Mutating a nanobody against a SPOUT methyltransferase

The target is a SPOUT methyltransferase from Peptostreptococcaceae.

Target sequence: MNITIYQKRINNELFKPLKTEYINRIKKYCNINIQNEIFSIQNKQYFIRISKKANTISSTDFADKISSILTSGYSNIVFLTGDIISSHDDFEISVTKLKTSYEMEIIMLLEQIYRAFKINNNEVYHK

Starting nanobody, numbered sequentially along the chain: QVQLVESGGGSVQAGGSLRLSCAASGRTDSIYFTAWFRQAPGKERENVAVINWSGTRTYYAESVKGRFTISRDNAKNTVYLQMNSLKPEDTAVYYCAAAVSRLIINAEPKEFDYWGQGTQVTVSS

Computed backbone of the complex, before any changes:
Amino acid sequence: MNITIYQKRINNELFKPLKTEYINRIKKYCNINIQNEIFSIQNKQYFIRISKKANTISSTDFADKISSILTSGYSNIVFLTGDIISSHDDFEISVTKLKTSYEMEIIMLLEQIYRAFKINNNEVYHK
Amino acid sequence: QVQLVESGGGSVQAGGSLRLSCAASGRTDSIYFTAWFRQAPGKERENVAVINWSGTRTYYAESVKGRFTISRDNAKNTVYLQMNSLKPEDTAVYYCAAAVSRLIINAEPKEFDYWGQGTQVTVSS
Repeated sequence: MNITIYQKRINNELFKPLKTEYINRIKKYCNINIQNEIFSIQNKQYFIRISKKANTISSTDFADKISSILTSGYSNIVFLTGDIISSHDDFEISVTKLKTSYEMEIIMLLEQIYRAFKINNNEVYHK
Repeated sequence: QVQLVESGGGSVQAGGSLRLSCAASGRTDSIYFTAWFRQAPGKERENVAVINWSGTRTYYAESVKGRFTISRDNAKNTVYLQMNSLKPEDTAVYYCAAAVSRLIINAEPKEFDYWGQGTQVTVSS
């Protein structure tokens, strides 16, 4: 399974070491990358939009959602952040209703992805 | 093999309106997005608006929000740009572009695969 997070180009990457840390943790469970340009991997893709206007969900519901996508035959989960334009979205969530910086929202998304894999593998998440 | 033909450009006084058209032909079944770009003399080509194939998702550059509207006529395979409350700063060559990608990330010219020849819009004060 592949997870791709599309983000807009960021001129001041204050959170790059933290993004790298979470990516390395998640790599135990799947192929994951953050992209600011399109790379053509054309297997069946499931598009999840991250927006402040969407409903929040619990970490357990998010973990269940990831599992259900896999059992539905998708090989790619694509997270769309910011104002990135897609031809369609399959699902839409908010990681927080609070106003945050763009980079912090991406970090929160990465943490929730890692937590979802810990939950789905019956592992205890600390920090 | 997609051809894009713009029309509707011209000269107008400030505060006026113009409607640009972009007719697509050829193998359009692979197109996910159509967009309008513009290029003023001495400036880089910039995105003005983007619309998806079904017409359900649109994006506008901040400088044109509330004044310009992108729309699609599915029966005619044509995308429109309605330009209202025109300003001299809107003077540029306007280009229609199309993308085969399912995503537009930065709305940069390199994300678009097909281009029209351009149509001149001139707004006088």

All structures and binding effects described here are computed, and none has been measured.

The first mutant, R57T+L103T, scores far below the starting design. In the starting nanobody, R57 of CDR2 forms a salt bridge with target D89 while lying near the like-charged R49, and L103 of CDR3 nestles among target Y6, I38, F47, L80 and S86. The mutant cannot be placed reliably on the target. A small, polar threonine probably suits that largely hydrophobic patch poorly, although the loss of the arginine may also matter.

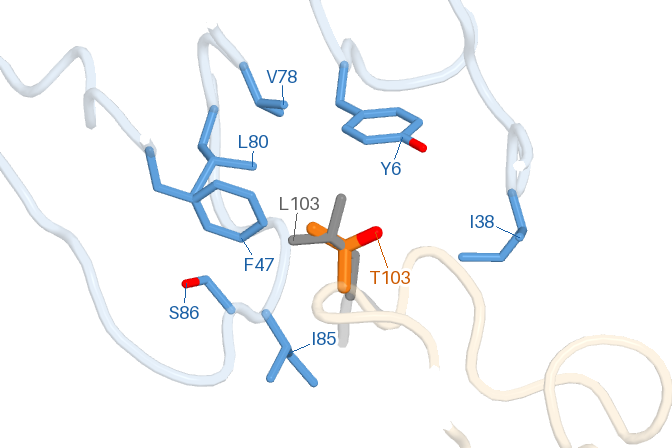
L103T beside target Y6, I38, F47 and L80, with the old side chain gray, the new one orange and target residues blue. These views use one predicted model apiece and draw its polar contacts as dashes; only those that persist from model to model count as bonds in the text.

F33T+Y59F is predicted to be very harmful compared with the start. F33 of CDR1 lies across the target loop formed by I85, S86 and S87, and Y59 of CDR2 leans on I85. With no dependable model of the new complex, the cause is uncertain. Y59F removes only a hydroxyl, so the loss of the whole ring at position 33 is the likelier explanation.

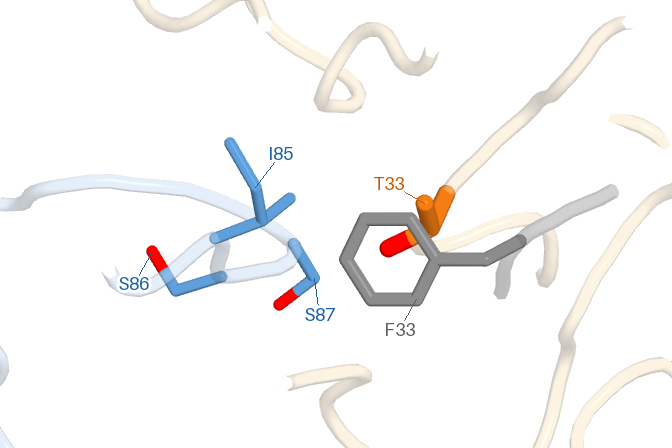
F33T with target I85, S86 and S87.

R102T+N106E, both in CDR3, underperforms the start in silico. T102 keeps the arginine's contact with target F47 and its main-chain hydrogen bond with S87, but not its hydrogen bond to H88. E106 gives up the asparagine's bond to the backbone of target N36, keeps the one to R9 and adds a salt bridge with K8. Binder I105 gains a backbone hydrogen bond to K8 as well. These gains apparently cannot offset the losses, which include binder L103 leaving target F47 and binder I104 easing off target I85.

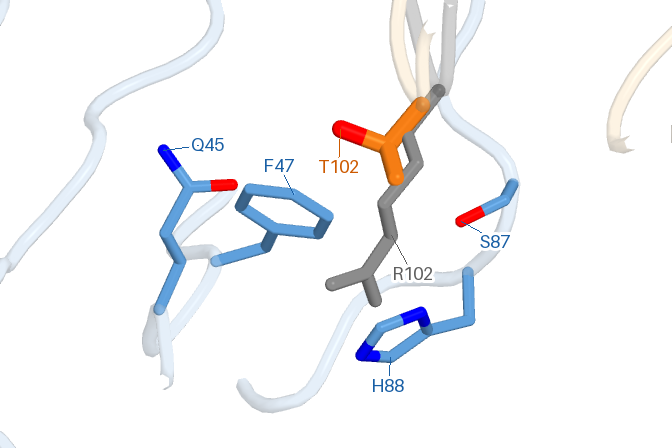
R102T with target F47, S87 and H88.

N52S+L103I is predicted to bind more tightly than the start and becomes the best design so far. N52 of CDR2 only grazes target S87, and serine makes no lasting contact. I103 stays against target Y6, F47 and L80, though not I38 or S86 in this model, and the backbone hydrogen bond between binder I105 and target K8 appears. Isoleucine preserves the hydrophobic character, and its branching near the backbone may steady an extended CDR3, but neither mutation is tested alone.

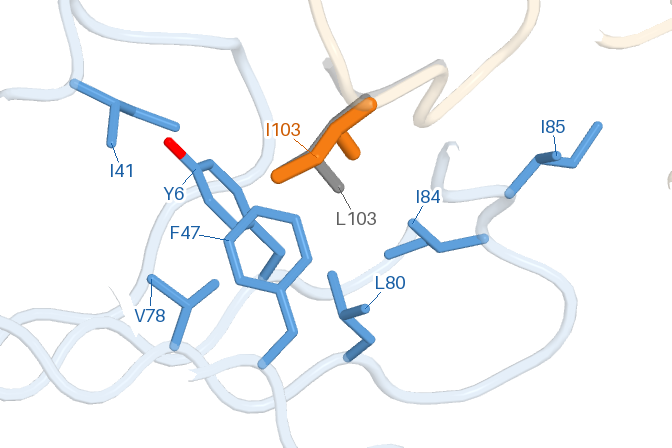
L103I among target Y6, F47, V78 and L80.

Added to that design, R102T+I105F is predicted to impair binding. T102 retains the contacts with target F47 and S87. F105 meets target Y6, N36, E37, I38 and I84 just as isoleucine does, but lacks the backbone hydrogen bond to K8. In CDR2, V50 loses touch with target I85, and R57 loses the hydrogen bonds it makes to target S86 in the best design so far. The bulkier ring finds no new partner and may shift the nanobody.

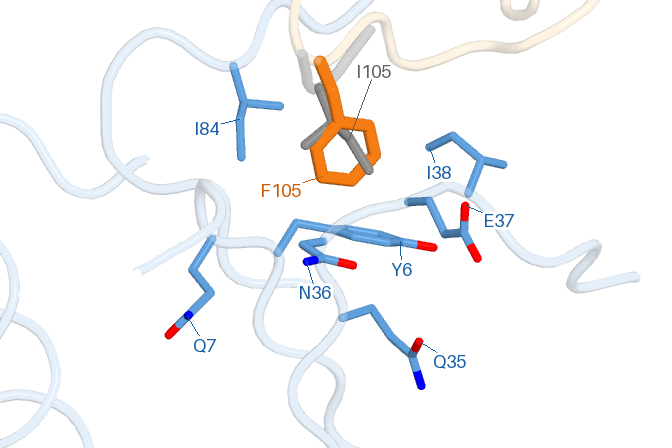
I105F with target Y6, N36, E37, I38 and I84.

S52L+T58A outperforms the best design so far in silico and takes its place. Leucine reaches target S87, which serine does not, while position 58 of CDR2 stays clear of the target either way. Binder R57 gives up a hydrogen bond to target S86 and a contact with H88, but also escapes the like charge of R49. Fuller coverage of the target loop is a plausible reason for the gain, though an indirect effect of A58 cannot be excluded. N52S+L103I has now become N52L+T58A+L103I relative to the start.

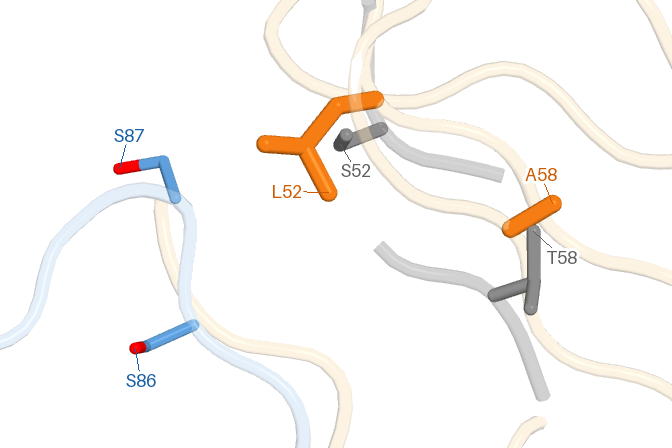
S52L+T58A near target S86 and S87.

R102G+I105V scores below this new best design. Glycine keeps the main-chain hydrogen bond with target S87 but has no side chain to lay against F47. Valine still reaches target Y6, N36 and I84, yet loses E37, I38 and K8, including the backbone hydrogen bond. Both mutations remove buried surface, and glycine may loosen CDR3 too.

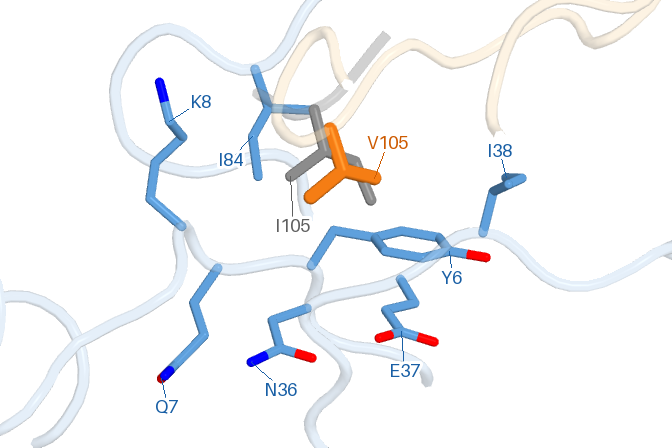
I105V with target Y6, K8, N36, E37, I38 and I84.

The prediction for R57N+E111D is weaker binding than the best design so far. Neither arginine nor asparagine at position 57 engages the target consistently here. In CDR3, D111 rests on target I38, which E111 only brushes, and binder I105 loses its backbone hydrogen bond to target K8. A carboxylate is a poor partner for isoleucine, but the contacts explain this result only in part.

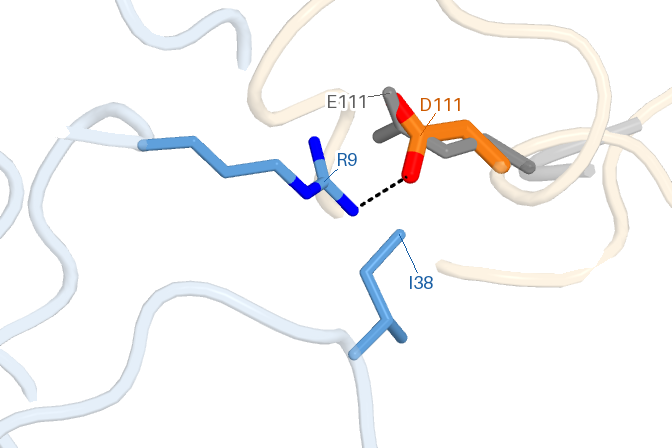
E111D with target R9 and I38.

F33L+I103P underperforms the best design so far by a wide margin in silico. It alters both the ring covering target I85 to S87 and the isoleucine that now sits against target Y6, I38, F47 and L80, and no trustworthy binding arrangement emerges. Leucine lacks the broad face of phenylalanine. Proline restricts the backbone just between binder R102 and I104, whose main chains bond with target S87 and I85. Either could be enough to disrupt the fit.

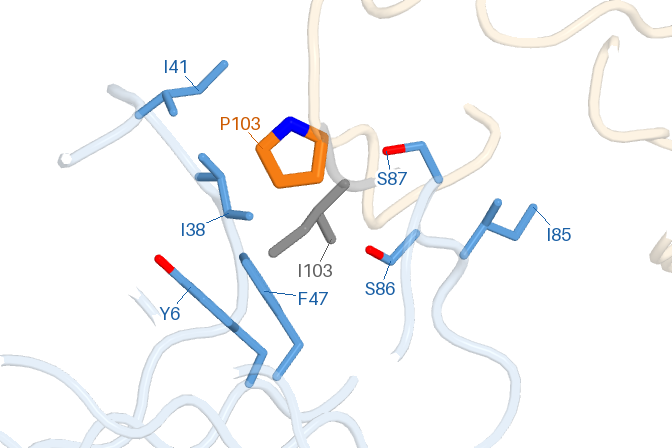
I103P with target Y6, I38, F47, I85 and S87.

F33N+K110Q is predicted to impair binding severely. Where F33 covers target I85, S86 and S87, asparagine only skims I85. K110 of CDR3 forms a salt bridge with target E37, despite the nearby positive R9, whereas glutamine finds no regular partner. Binder I105 also loses its bond to target K8, and binder R57 moves near the like-charged target R49. The nanobody appears to lose its hold on separate parts of the site.

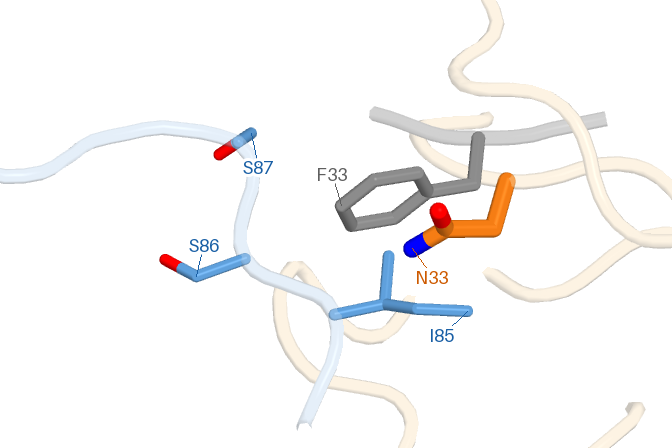
F33N with target I85, S86 and S87.

Y32L+S101D scores far below the best design so far. Y32 of CDR1 rests against target S87 and S101 of CDR3 against target I38, while the mutant's position on the target is too uncertain to interpret. Burying an aspartate beside a hydrophobic residue could be costly, as could removing the tyrosine ring.

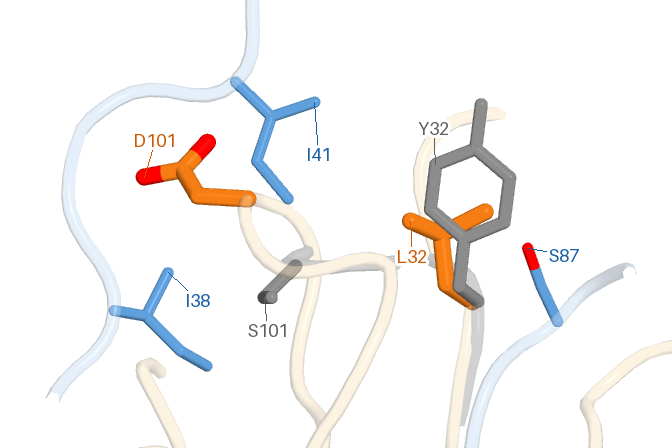
Y32L+S101D laid onto the earlier design's pose, with target I38, I41 and S87.

With L52F+N106F, the nanobody is predicted to bind much more weakly. In the best design so far, L52 touches target S87, and N106 has only faint contact with target K8, R9 and N36. The mutant yields no credible complex. The rings may crowd these sites, and the one at 106 would face charged and polar neighbors.

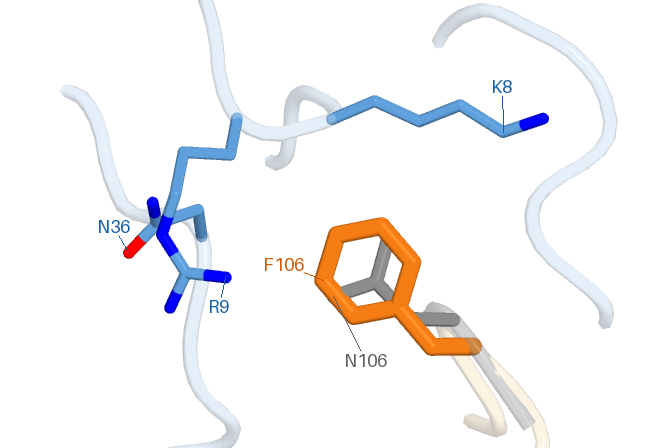
N106F with target K8, R9 and N36.

R57E+N106L is predicted to be harmful. Glutamate at 57, like the arginine it replaces, stays out of regular contact with the target. L106 settles against target K8, but the backbone hydrogen bond between K8 and binder I105 disappears. Leucine may be trading a well-aligned polar bond for a less useful nonpolar contact, although the charge reversal at 57 could contribute.

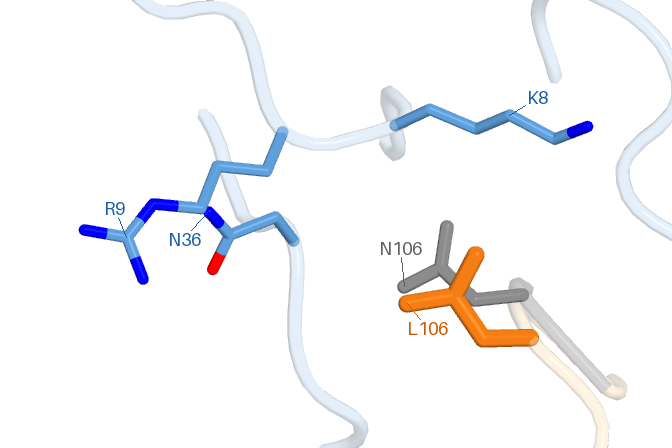
N106L with target K8, R9 and N36.

In silico, Y32H+S101R underperforms the best design so far. H32 still lies against target S87 and R101 against target I38, so both keep their partners. Binder I105 again loses its backbone hydrogen bond to target K8. The long, charged arginine may nudge CDR3, but the local contacts give no clear reason for the decline.

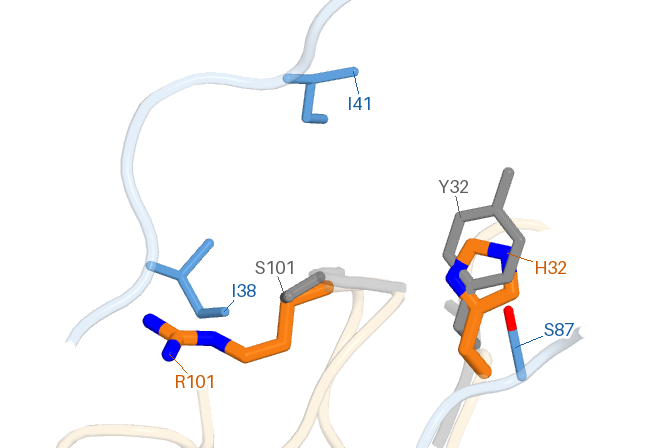
Y32H+S101R with target I38, I41 and S87.

Y32S+Y59H also scores below the best design so far. Serine at 32 hardly reaches target S87, while histidine at 59 keeps the tyrosine's contact with target I85. The bond between binder I105 and target K8 is lost too. Smaller side chains probably cover the target loop less completely.

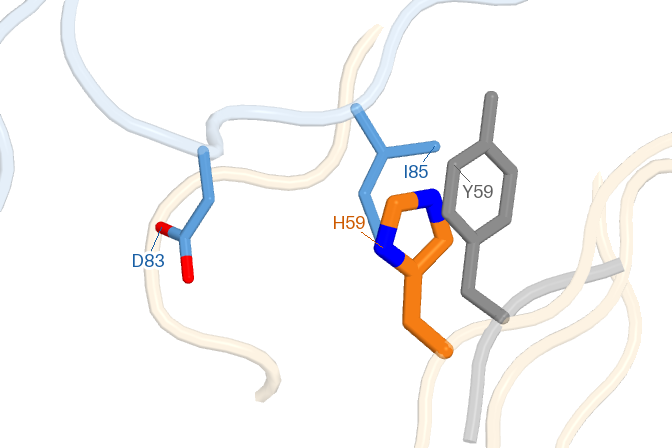
Y59H with target D83 and I85.

L52I+R102W is predicted to be strongly harmful. Isoleucine at 52 makes only glancing contact with target S86 and S87, less firm than leucine's with S87. W102 keeps target F47 and the main-chain bond with S87, and extends to Y6, I41 and V78, while binder I103 loses F47. Tryptophan seems to compete with its neighbor for the hydrophobic patch, so additional contacts need not mean a better fit.

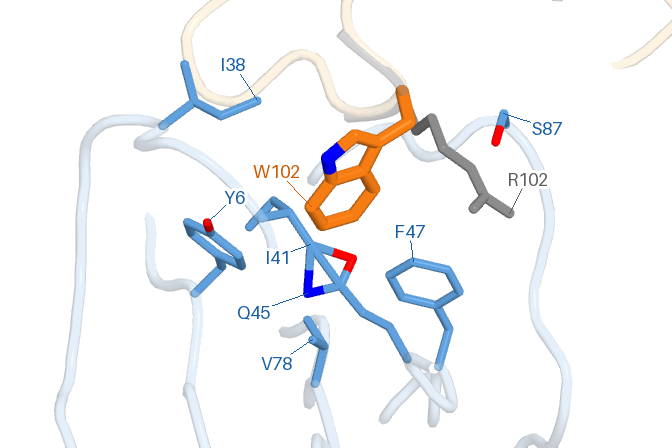
R102W with target Y6, I41, F47, V78 and S87.

L52S+K110G is predicted to bind more weakly than the best design so far. Returning to serine at 52 removes the contact with target S87, and glycine at 110 removes the salt bridge with target E37, along with the like-charge pairing with R9. Binder R57 regains its salt bridge with target D89 and its closeness to R49, which does not appear to compensate. The result is consistent with useful roles for L52 and K110, without separating them.

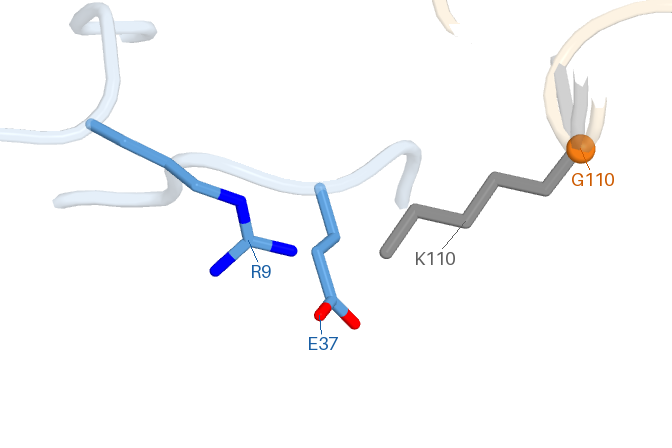
K110G with target R9 and E37.

F33Q+V50M scores far below the best design so far. F33 and V50 both bear on target I85, and the mutant has no reliable placement. Glutamine replaces a hydrophobic ring with a flexible polar group, while methionine may be too long for the space valine occupies.

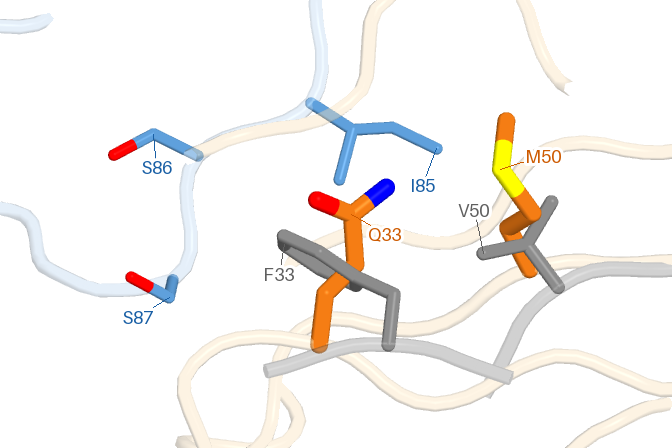
F33Q+V50M with target I85, S86 and S87.

The best design overall carries N52L+T58A+L103I. It scores far above the start, and its predicted interface is of moderate confidence.

Final sequence: QVQLVESGGGSVQAGGSLRLSCAASGRTDSIYFTAWFRQAPGKERENVAVILWSGTRAYYAESVKGRFTISRDNAKNTVYLQMNSLKPEDTAVYYCAAAVSRIIINAEPKEFDYWGQGTQVTVSS

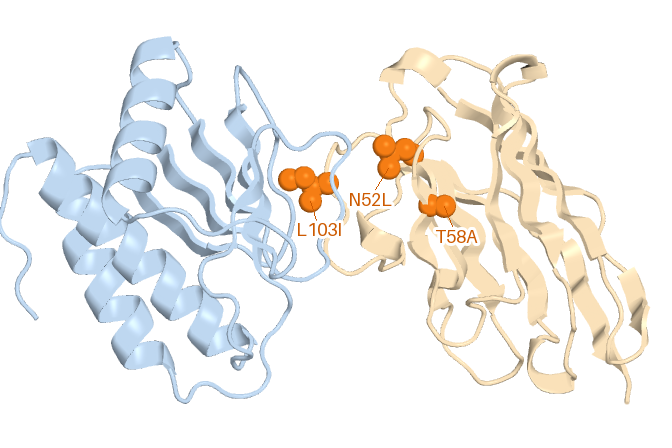
The whole final complex, with the target pale blue, the binder pale orange and side chains that differ from the start as orange spheres.

The predictions favor a CDR3 that pairs its backbone with the target loop, binder R102 with target S87 and binder I104 with target I85, while presenting medium-sized aliphatic side chains to the surface alongside. Isoleucine at 103 suits target Y6, I38, F47 and L80. Isoleucine at 105 suits target Y6, I84 and N36 to I38, and makes a backbone hydrogen bond to K8. That bond is missing from many lower-scoring mutants, although gaining it does not guarantee an improvement. Arginine remains the preferred residue at 102, against target F47.

The target's I85 to S87 loop is best covered, in these models, by aromatic residues at binder positions 32, 33 and 59, with valine at 50 and leucine at 52. Every mutant that replaces F33 scores far lower. Around the edge, the favored design keeps a small serine at 101, asparagine at 106, and salt bridges from binder E108 to target R9 and binder K110 to target E37.

The predictions argue against threonine or proline at 103, shrinking or enlarging 102 and 105, charge at 101, hydrophobic bulk at 106 and removal of the charge at 110. Because every mutant carries a pair of mutations, these preferences for single positions remain inferences.